Designing a minibinder against lumazine synthase

Our target is 6,7-dimethyl-8-ribityllumazine synthase, an enzyme of riboflavin biosynthesis.

Here is its sequence: MSKKGLDNALNVNGEKLKIAIVLPYFNEKYGLEMLENTKEELLKNNVKEKNIKLFRCAGALEIPFTCKQIIEKYNPDAIIALGIVIRGETSHFDLVTQTTHNAIMDLQMTKKTPISFGILACENKKQVKERVEKNKLNKGKEYAIAALLQANFK

And here is our starting binder, 71 residues long: GLSLSERRARRFEREYPEFARRAKRAVREEAGDDEDPEYLYRAVILRADIDPSLGEDPEANLERAIQQVLN

Modelled complex:
């Protein structure tokens, strides 16, 4: 999504939106900063802090089931699925990445709840930092804006 | 301006100065050569402050955050 398209989402009023965020414990030393940048953008777009709920799971492979439970139990307007997978820290990097994305896509289409795909698959820690940091790519902001757009579309 | 994570860390330092100093020491001692200490310190604070599963006891939350984020 281009930067200009993301800036246009700044006109979204999230005051009535209920947003769930999933963040695995795996690689949370990087994921926690991304989480805060994601929440910062939601708050900037008037999502109330009490309407943002964090859900934890072990790793990326657990994200799809966690999302399913969130839909069934919490019924949010959108889910932001955050995650960080680094090649070399898992022996099955490609499998984890592909399986997780496919399962989330299927769930999103089947349950009709928008899920922002915020799972970073990186070659190394440098790429992770470049994508997470607020003064660099700040992918958490992009994932928040995507969720806000999709929540208002439905 | 300051990010949300930076503001939370500053708030934590004001409210829990001794634990903030302990977290900074632990990060300096345990950070690898390829890790940014300030980044790790913020991660420890965030884990201690915002994870509801850890919210029972501030001191225990900090100790748990130090161990789990850094190890």
């Amino acid at each position: 999504m281009s930067k200009k398209g993301l800036d246009n989402a700044l006109n979204v009023n999230g005051e009535k939106l209920k947003i769930a965020i999933v963040l695995p414990y795996f690689n949370e030393k990087y994921g926690l900063e991304m989480l805060e940048n994601t929440k910062e953008e939601l708050l900037k777009n008037n999502v109330k802090e009490k309407n943002i709920k964090l859900f934890r799971c072990a790793g990326a492979l657990e994200i799809p089931f966690t999302c399913k439970q969130i839909i069934e139990k919490y019924n949010p307007d959108a889910i932001i699925a955050l995650g960080i997978v680094i090649r070399g820290e898992t022996s099955h990097f490609d499998l984890v990445t592909q399986t997780t994305h496919n399962a989330i896509m299927d769930l999103q289409m089947t349950k009709k709840t928008p899920i922002s795909f915020g799972i970073l698959a990186c070659e190394n820690k440098k790429q992770v930092k470049e994508r997470v940091e607020k003064n660099k790519l700040n992918k958490g902001k992009e994932y928040a804006i995507a969720a806000l757009l999709q929540a208002n579309f439905k | 301006g300051l990010s949300l994570s930076e503001r939370r860390a500053r708030r934590f330092e004001r409210e829990y100065p001794e634990f903030a100093r302990r977290a900074k020491r632990a990060v300096r001692e345990e950070a690898g050569d390829d890790e940014d200490p300030e980044y790790l310190y913020r991660a420890v604070i965030l884990r201690a402050d915002i994870d509801p599963s850890l919210g029972e006891d501030p001191e225990a939350n900090l100790e748990r955050a130090i161990q789990q984020v850094l190890n």

The site on the target is mostly helical and highly charged. One stretch presents Glu28, Lys29, Glu33, Glu36, Lys39 and Glu40, mixed with the less polar Tyr25, Tyr30 and Leu32. A strand adds Leu54 and Arg56, and another stretch contributes Lys125, Lys129, Val132, Glu133 and Lys134.

All structures and binding changes here are a model's predictions for each variant, not measurements. We make each design from the best one so far, which we call the baseline.

1. We begin with two binder mutations, Ser3 to Glu and Leu40 to Ile. Ser3, in a loop, rests against target Lys134, and Leu40, in helix 3, against target Lys29. Predicted binding is reduced, so we keep neither. The model cannot place this binder with confidence. Isoleucine branches closer to the backbone and may suit the helix less well, but either mutation could be responsible.

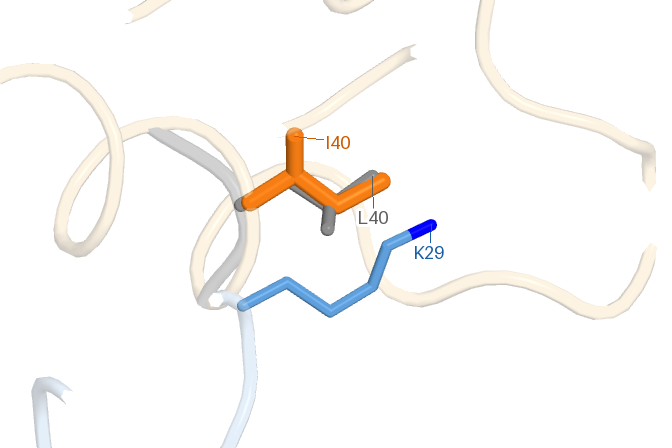
Binder Leu40 to Ile, with the old side chain in gray, the new one in orange and target Lys29 in blue. Throughout, dashed lines are the polar contacts of just the one model drawn; a bond that most other predictions lack is treated as absent in the text.

2. Next come binder Glu35 to Asp and Arg47 to His. Glu35 reaches from a loop to form a salt bridge with target Lys29. Arg47, in helix 3, pairs with target Glu28 and lies against target Tyr25, near the like charge of target Arg56. The design underperforms in silico and is dropped. No reliable pose emerges, though both replacements are shorter and might fall short of their partners.

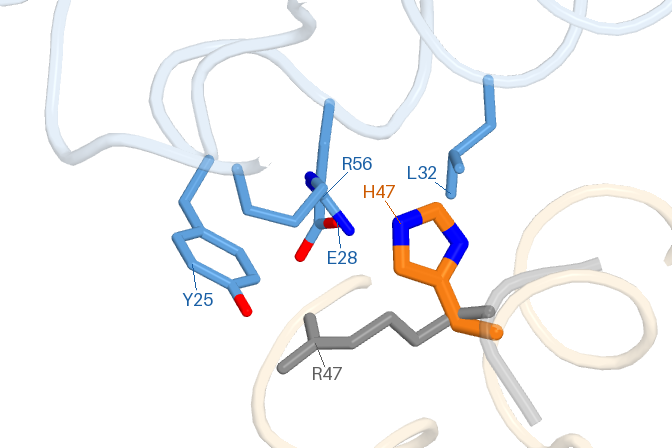
Binder Arg47 to His, with target Tyr25, Glu28, Leu32 and Arg56.

3. In the binder's helix 3, we change Tyr39 to Phe and Asp51 to Gln. Tyr39 contacts target Tyr30 and Glu33, while Asp51 makes a hydrogen bond to target Tyr25 and a salt bridge to target Arg56. Predicted affinity is lower, and the baseline stands. The binder's placement is uncertain, but losing the charge opposite Arg56 is a plausible cost.

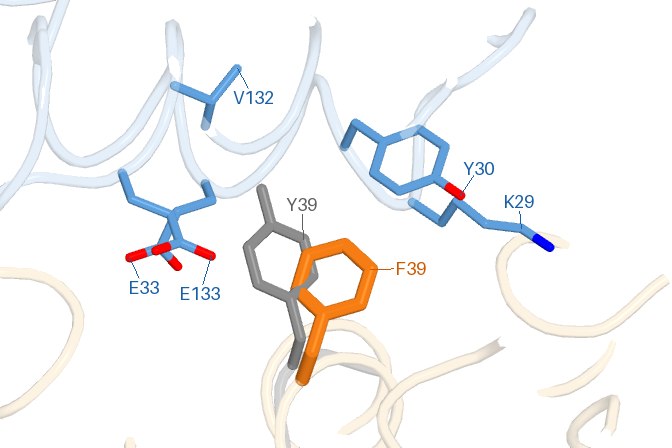
Binder Tyr39 to Phe, with target Lys29, Tyr30, Glu33, Val132 and Glu133.

4. Now take binder Asp34 to Glu. This loop aspartate has a salt bridge with target Lys125 and a backbone hydrogen bond with target Lys129. Predicted binding is essentially unchanged, so Asp34 stays. The longer glutamate only grazes both lysines, which suggests that these particular contacts contribute little in this baseline.

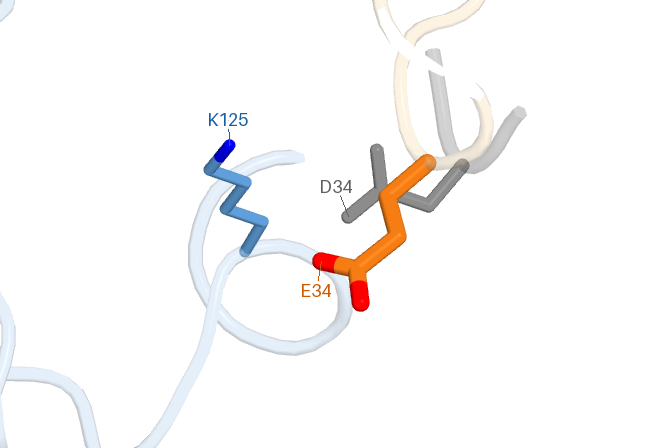
Binder Asp34 to Glu, beside target Lys125.

5. We return to binder Tyr39 to Phe, this time alone, removing the hydroxyl from the ring that meets target Tyr30 and Glu33. The design comes out ahead in the prediction and becomes the baseline. Phe39 keeps both contacts and adds target Lys129, Val132 and Glu133, while binder Asp36 gains a salt bridge to that same lysine. The less polar ring probably settles more easily among these side chains. This also points to Asp51 to Gln as the liability in design 3.

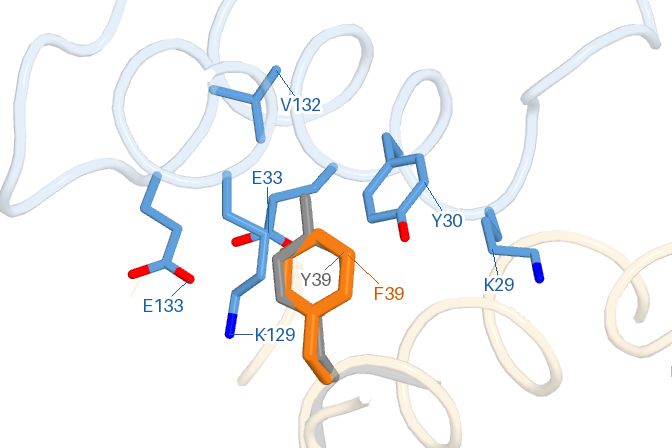
Binder Tyr39 to Phe, among target Tyr30, Glu33, Lys129, Val132 and Glu133.

6. What about binder Arg47 to Phe? An aromatic ring replaces the side chain that lies along target Tyr25 and pairs with target Glu28. Predicted affinity is far lower, and we keep the arginine. The model finds no convincing arrangement for the complex. A ring cannot form the salt bridge, and hydrophobic bulk is apparently no substitute here.

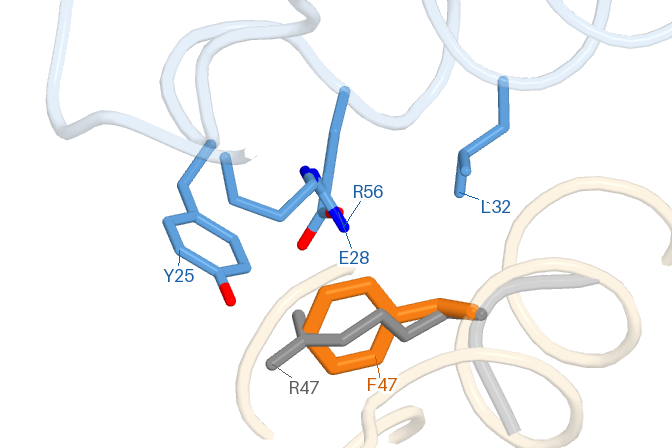
Binder Arg47 to Phe, with target Tyr25, Glu28, Leu32 and Arg56.

7. Here we enlarge two binder residues, Ser5 to Tyr and Leu40 to Trp. Ser5, in helix 1, hydrogen-bonds to target Glu33 and touches target Glu36, and Leu40 meets target Lys29. The pair is expected to hurt badly and is discarded. Crowding by either large ring is a reasonable guess, although we have no trustworthy pose to check.

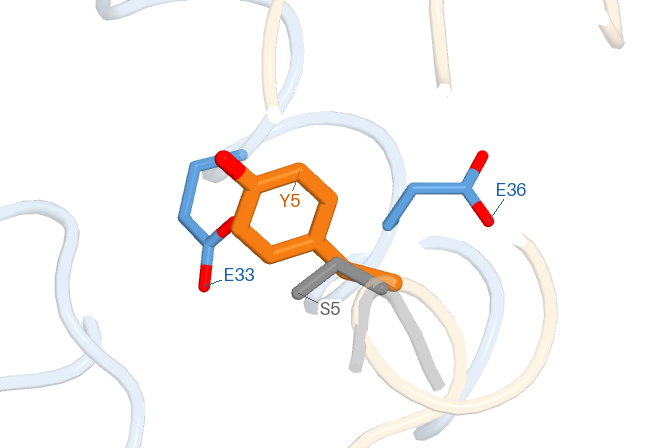
Binder Ser5 to Tyr, beside target Glu33 and Glu36.

8. This design combines binder Leu4 to Lys and Ile50 to Tyr. Leu4, in helix 1, sits against target Glu36 and Glu40, with a backbone hydrogen bond to the latter. Ile50, in helix 3, just brushes target Leu32, Leu35, Glu36 and Leu54. The design falls far behind in the prediction, and we move on without it. Its pose is unresolved. Lysine may pack less well than leucine despite the nearby acids, or tyrosine may be too large.

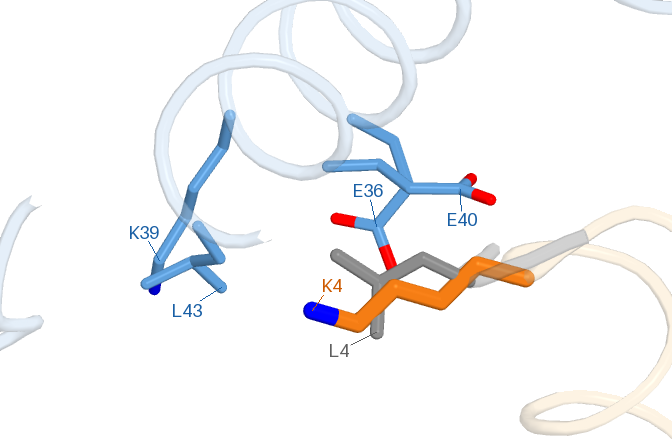
Binder Leu4 to Lys, with target Glu36, Lys39, Glu40 and Leu43.

9. Now we shrink two binder residues, Leu4 to Val and Phe39 to Ser. Leu4 touches target Glu36 and Glu40, and Phe39 covers the patch around target Tyr30 and Val132. Predicted binding is sharply reduced, so the baseline holds. The model cannot settle on a placement. Serine probably leaves the ring's space unfilled, though the shorter valine may share the blame.

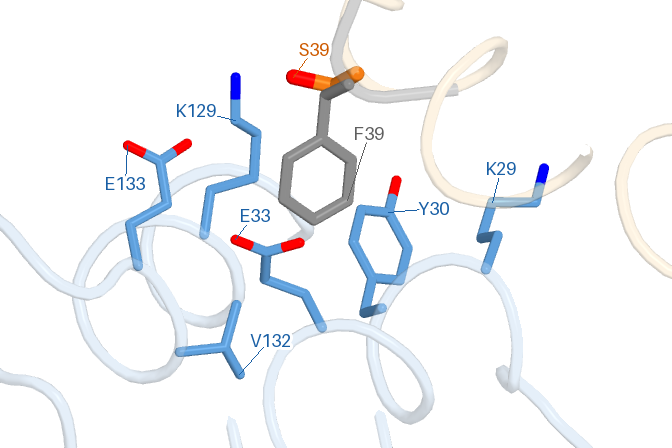
Binder Phe39 to Ser, among target Tyr30, Glu33, Lys129, Val132 and Glu133.

10. Consider binder Arg8 to Lys with Gly32 to Glu. Arg8, in helix 1, pairs with target Glu36 close to target Lys39, while Gly32, in a loop, has no consistent partner. This design outperforms the baseline in silico, and both mutations carry forward. Lys8 keeps the salt bridge and also lies against Glu36, Glu32 pairs with target Lys125, and binder Arg42 gains a salt bridge to target Glu133. Better charge matching may explain the gain, but we cannot divide the credit.

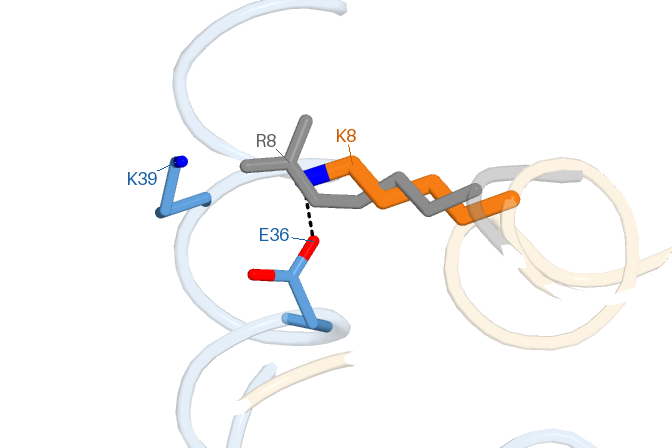
Binder Arg8 to Lys, beside target Glu36 and Lys39.

11. Binder Glu32 to Gln then neutralizes the loop residue paired with target Lys125. Predicted affinity is about the same, and Glu32 remains. Glutamine makes a hydrogen bond to the same lysine, so a negative charge at this position appears dispensable.

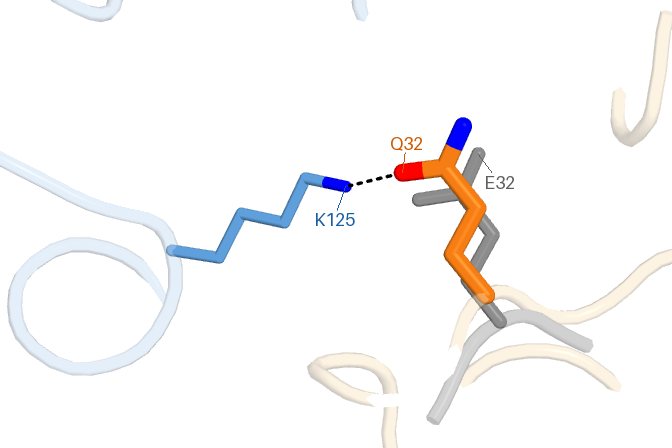
Binder Glu32 to Gln, beside target Lys125.

12. We also try glutamine in the binder's helix 3, with Arg47 to Gln. In this baseline the arginine pairs with target Glu28 and leans on target Leu32. The mutation is expected to hurt, and we leave it out. Gln47 and binder Gln68 both hydrogen-bond to Glu28, but the salt bridge and the Leu32 contact are gone. Arginine's charge and reach seem to outweigh any repulsion from target Arg56.

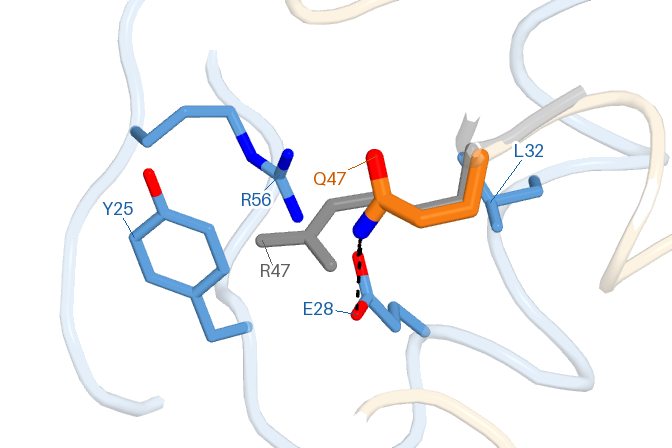
Binder Arg47 to Gln, with target Tyr25, Glu28, Leu32 and Arg56.

13. Next are binder Ser5 to Ala and Val69 to Ile. Ser5 hydrogen-bonds to target Glu33, and Val69, in helix 4, touches target Lys29. Predicted binding is improved, giving us a new baseline. Ala5 trades the hydrogen bond for packing against Glu33, and Ile69 spans target Glu28 and Lys29. Charged side chains have nonpolar stems, and either mutation may help by covering them.

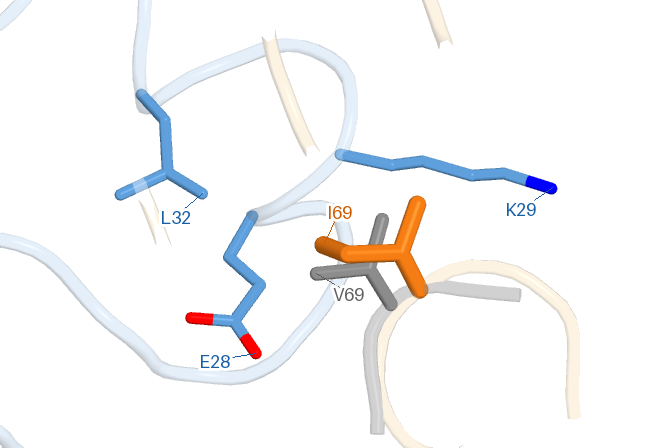
Binder Val69 to Ile, with target Glu28, Lys29 and Leu32.

14. We now pair binder Leu4 to Phe with Glu35 to Leu. Leu4 contacts target Glu40, while Glu35 makes salt bridges to target Lys29 and Lys125 and a hydrogen bond to target Tyr30. The design underperforms by a wide margin in silico and is set aside. There is no dependable pose to inspect. Leucine cannot make the glutamate's polar contacts, a likely cost, and the phenylalanine may add its own.

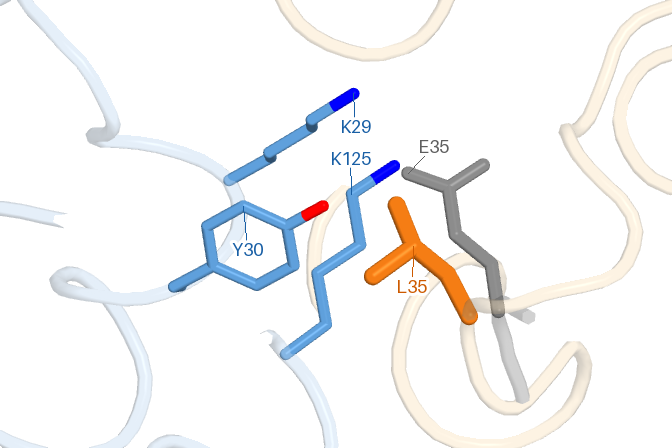
Binder Glu35 to Leu, with target Lys29, Tyr30 and Lys125.

15. Take binder Leu4 to Ile together with Arg47 to Ala. Leu4 has both packing and a backbone hydrogen bond with target Glu40, and Arg47 engages target Glu28 and Leu32. Predicted affinity is much lower, so neither is kept. Ile4 still touches Glu40 but lacks the hydrogen bond, and Ala47 loses Glu28 and scarcely reaches Leu32. That fits the earlier evidence for arginine, without clearing the isoleucine.

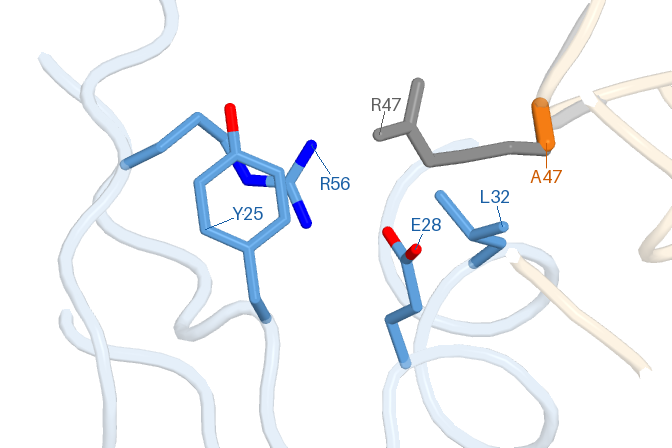
Binder Arg47 to Ala, with target Tyr25, Glu28, Leu32 and Arg56.

16. Within the binder's helix 1, we change Leu4 to Phe and Lys8 to Met. Leu4 sits on target Glu40, and Lys8 pairs with target Glu36. The prediction puts this design far behind, and the baseline stays. Phe4 shifts to target Lys39 and Leu43, Met8 finds no steady partner, and binder Ser3 and Ala5 lose contacts too. Together the mutations seem to loosen this helix from the target.

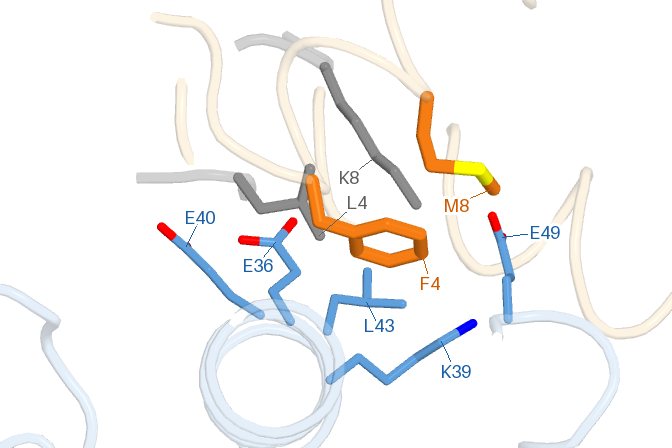
Binder Leu4 to Phe and Lys8 to Met, with target Glu36, Lys39, Glu40 and Leu43.

17. In the binder's loops, we try Ser3 to Glu and Glu35 to Tyr. Ser3 touches target Lys134, and Glu35 links target Lys29, Tyr30 and Lys125. Predicted binding is greatly reduced, and we drop both. The binder's position becomes uncertain. Removing the acid between two lysines is again a plausible cause, but neither mutation has been tested alone.

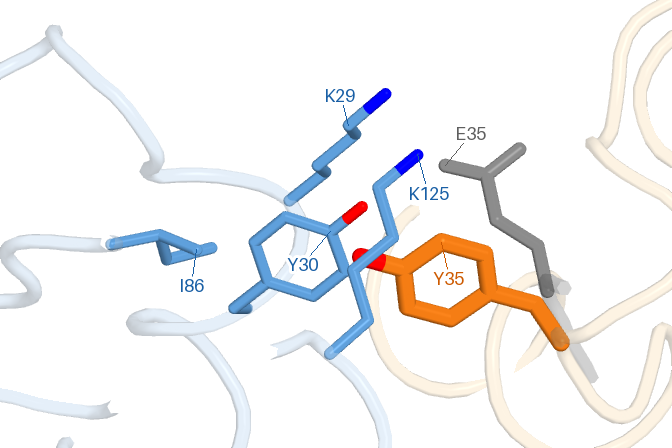
Binder Glu35 to Tyr, with target Lys29, Tyr30, Ile86 and Lys125.

18. Further along the binder's helix 3 come Pro52 to Ala and Leu54 to Gln. Neither original residue makes a lasting contact with the target. Predicted affinity is higher, and we adopt both. The new residues also stay off the interface. Elsewhere, binder Ala5 moves from target Glu33 to Glu36, binder Arg47 meets target Tyr25, and binder Ile50 meets target Leu54, while some other contacts lapse. Direct contacts do not explain this result, though the helix may sit slightly differently.

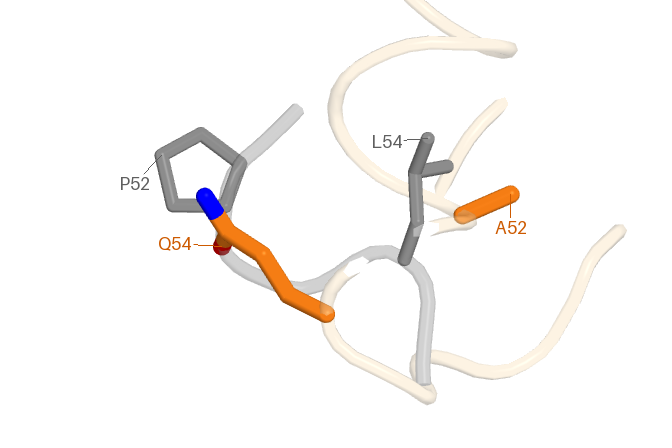
Binder Pro52 to Ala and Leu54 to Gln, with no target residue near enough to draw.

19. Here we shorten two binder side chains, Glu18 to Asp and Leu40 to Val. Glu18, in helix 2, has no regular target partner, and Leu40 rests on target Lys29. The pair is expected to hurt considerably and is not kept. The model offers no firm pose. Both replacements are poorer helix formers, and valine has less reach, so folding or packing could suffer.

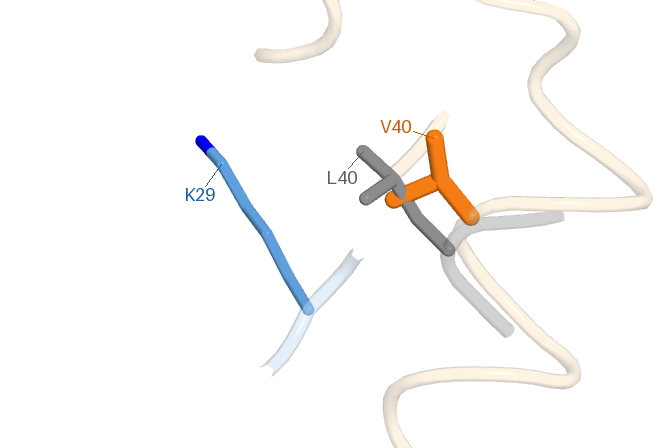
Binder Leu40 to Val, beside target Lys29.

The best design overall is therefore design 18, which comes out far ahead of the start in the prediction and has a confidently modelled interface. It carries Ser5 to Ala, Arg8 to Lys, Gly32 to Glu, Tyr39 to Phe, Pro52 to Ala, Leu54 to Gln and Val69 to Ile.

Here is its sequence: GLSLAERKARRFEREYPEFARRAKRAVREEAEDDEDPEFLYRAVILRADIDASQGEDPEANLERAIQQILN

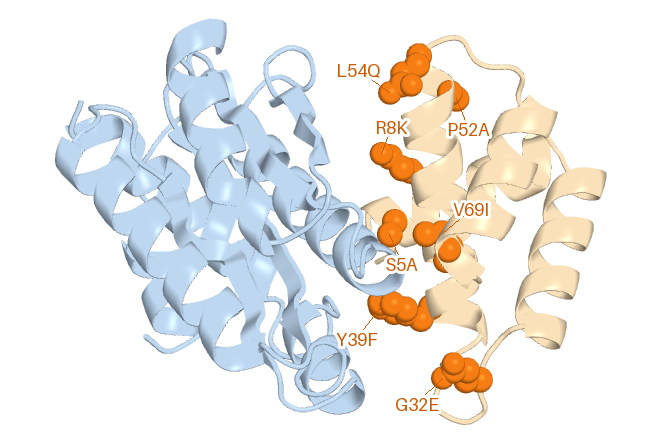
The whole final complex, with the target in pale blue, the binder in pale orange and the side chains that differ from the start as orange spheres.

So what does this target want from a binder? The clearest evidence, from single mutations, lies in helix 3. The predictions favor phenylalanine at binder position 39, against target Tyr30 and Val132, and arginine at position 47, long enough to lie against target Tyr25 and charged to pair with target Glu28. Around them, binder Leu40, Ala43, Leu46, Ile50 and Ile69 supply nonpolar packing, much of it against the target's charged side chains, and binder Arg42 pairs with target Glu33.

The predictions also favor an acidic binder loop, with Glu32, Asp34, Glu35 and Asp36 facing target Lys29, Lys125 and Lys129. Glutamine at 32 and glutamate at 34 are each tolerated. In helix 1, the favored combination is Leu4 against target Glu40, with a small Ala5 and a positive Lys8 at target Glu36.

As for what to avoid, the predictions argue most directly against replacing binder Arg47. They also caution against neutralizing binder Asp51, although it has no steady contact in the final model. Every design that alters binder Ser3, Leu4, Glu35 or Leu40 falls behind in the prediction, even with conservative substitutions, but those mutations always come in pairs, so their individual costs remain uncertain.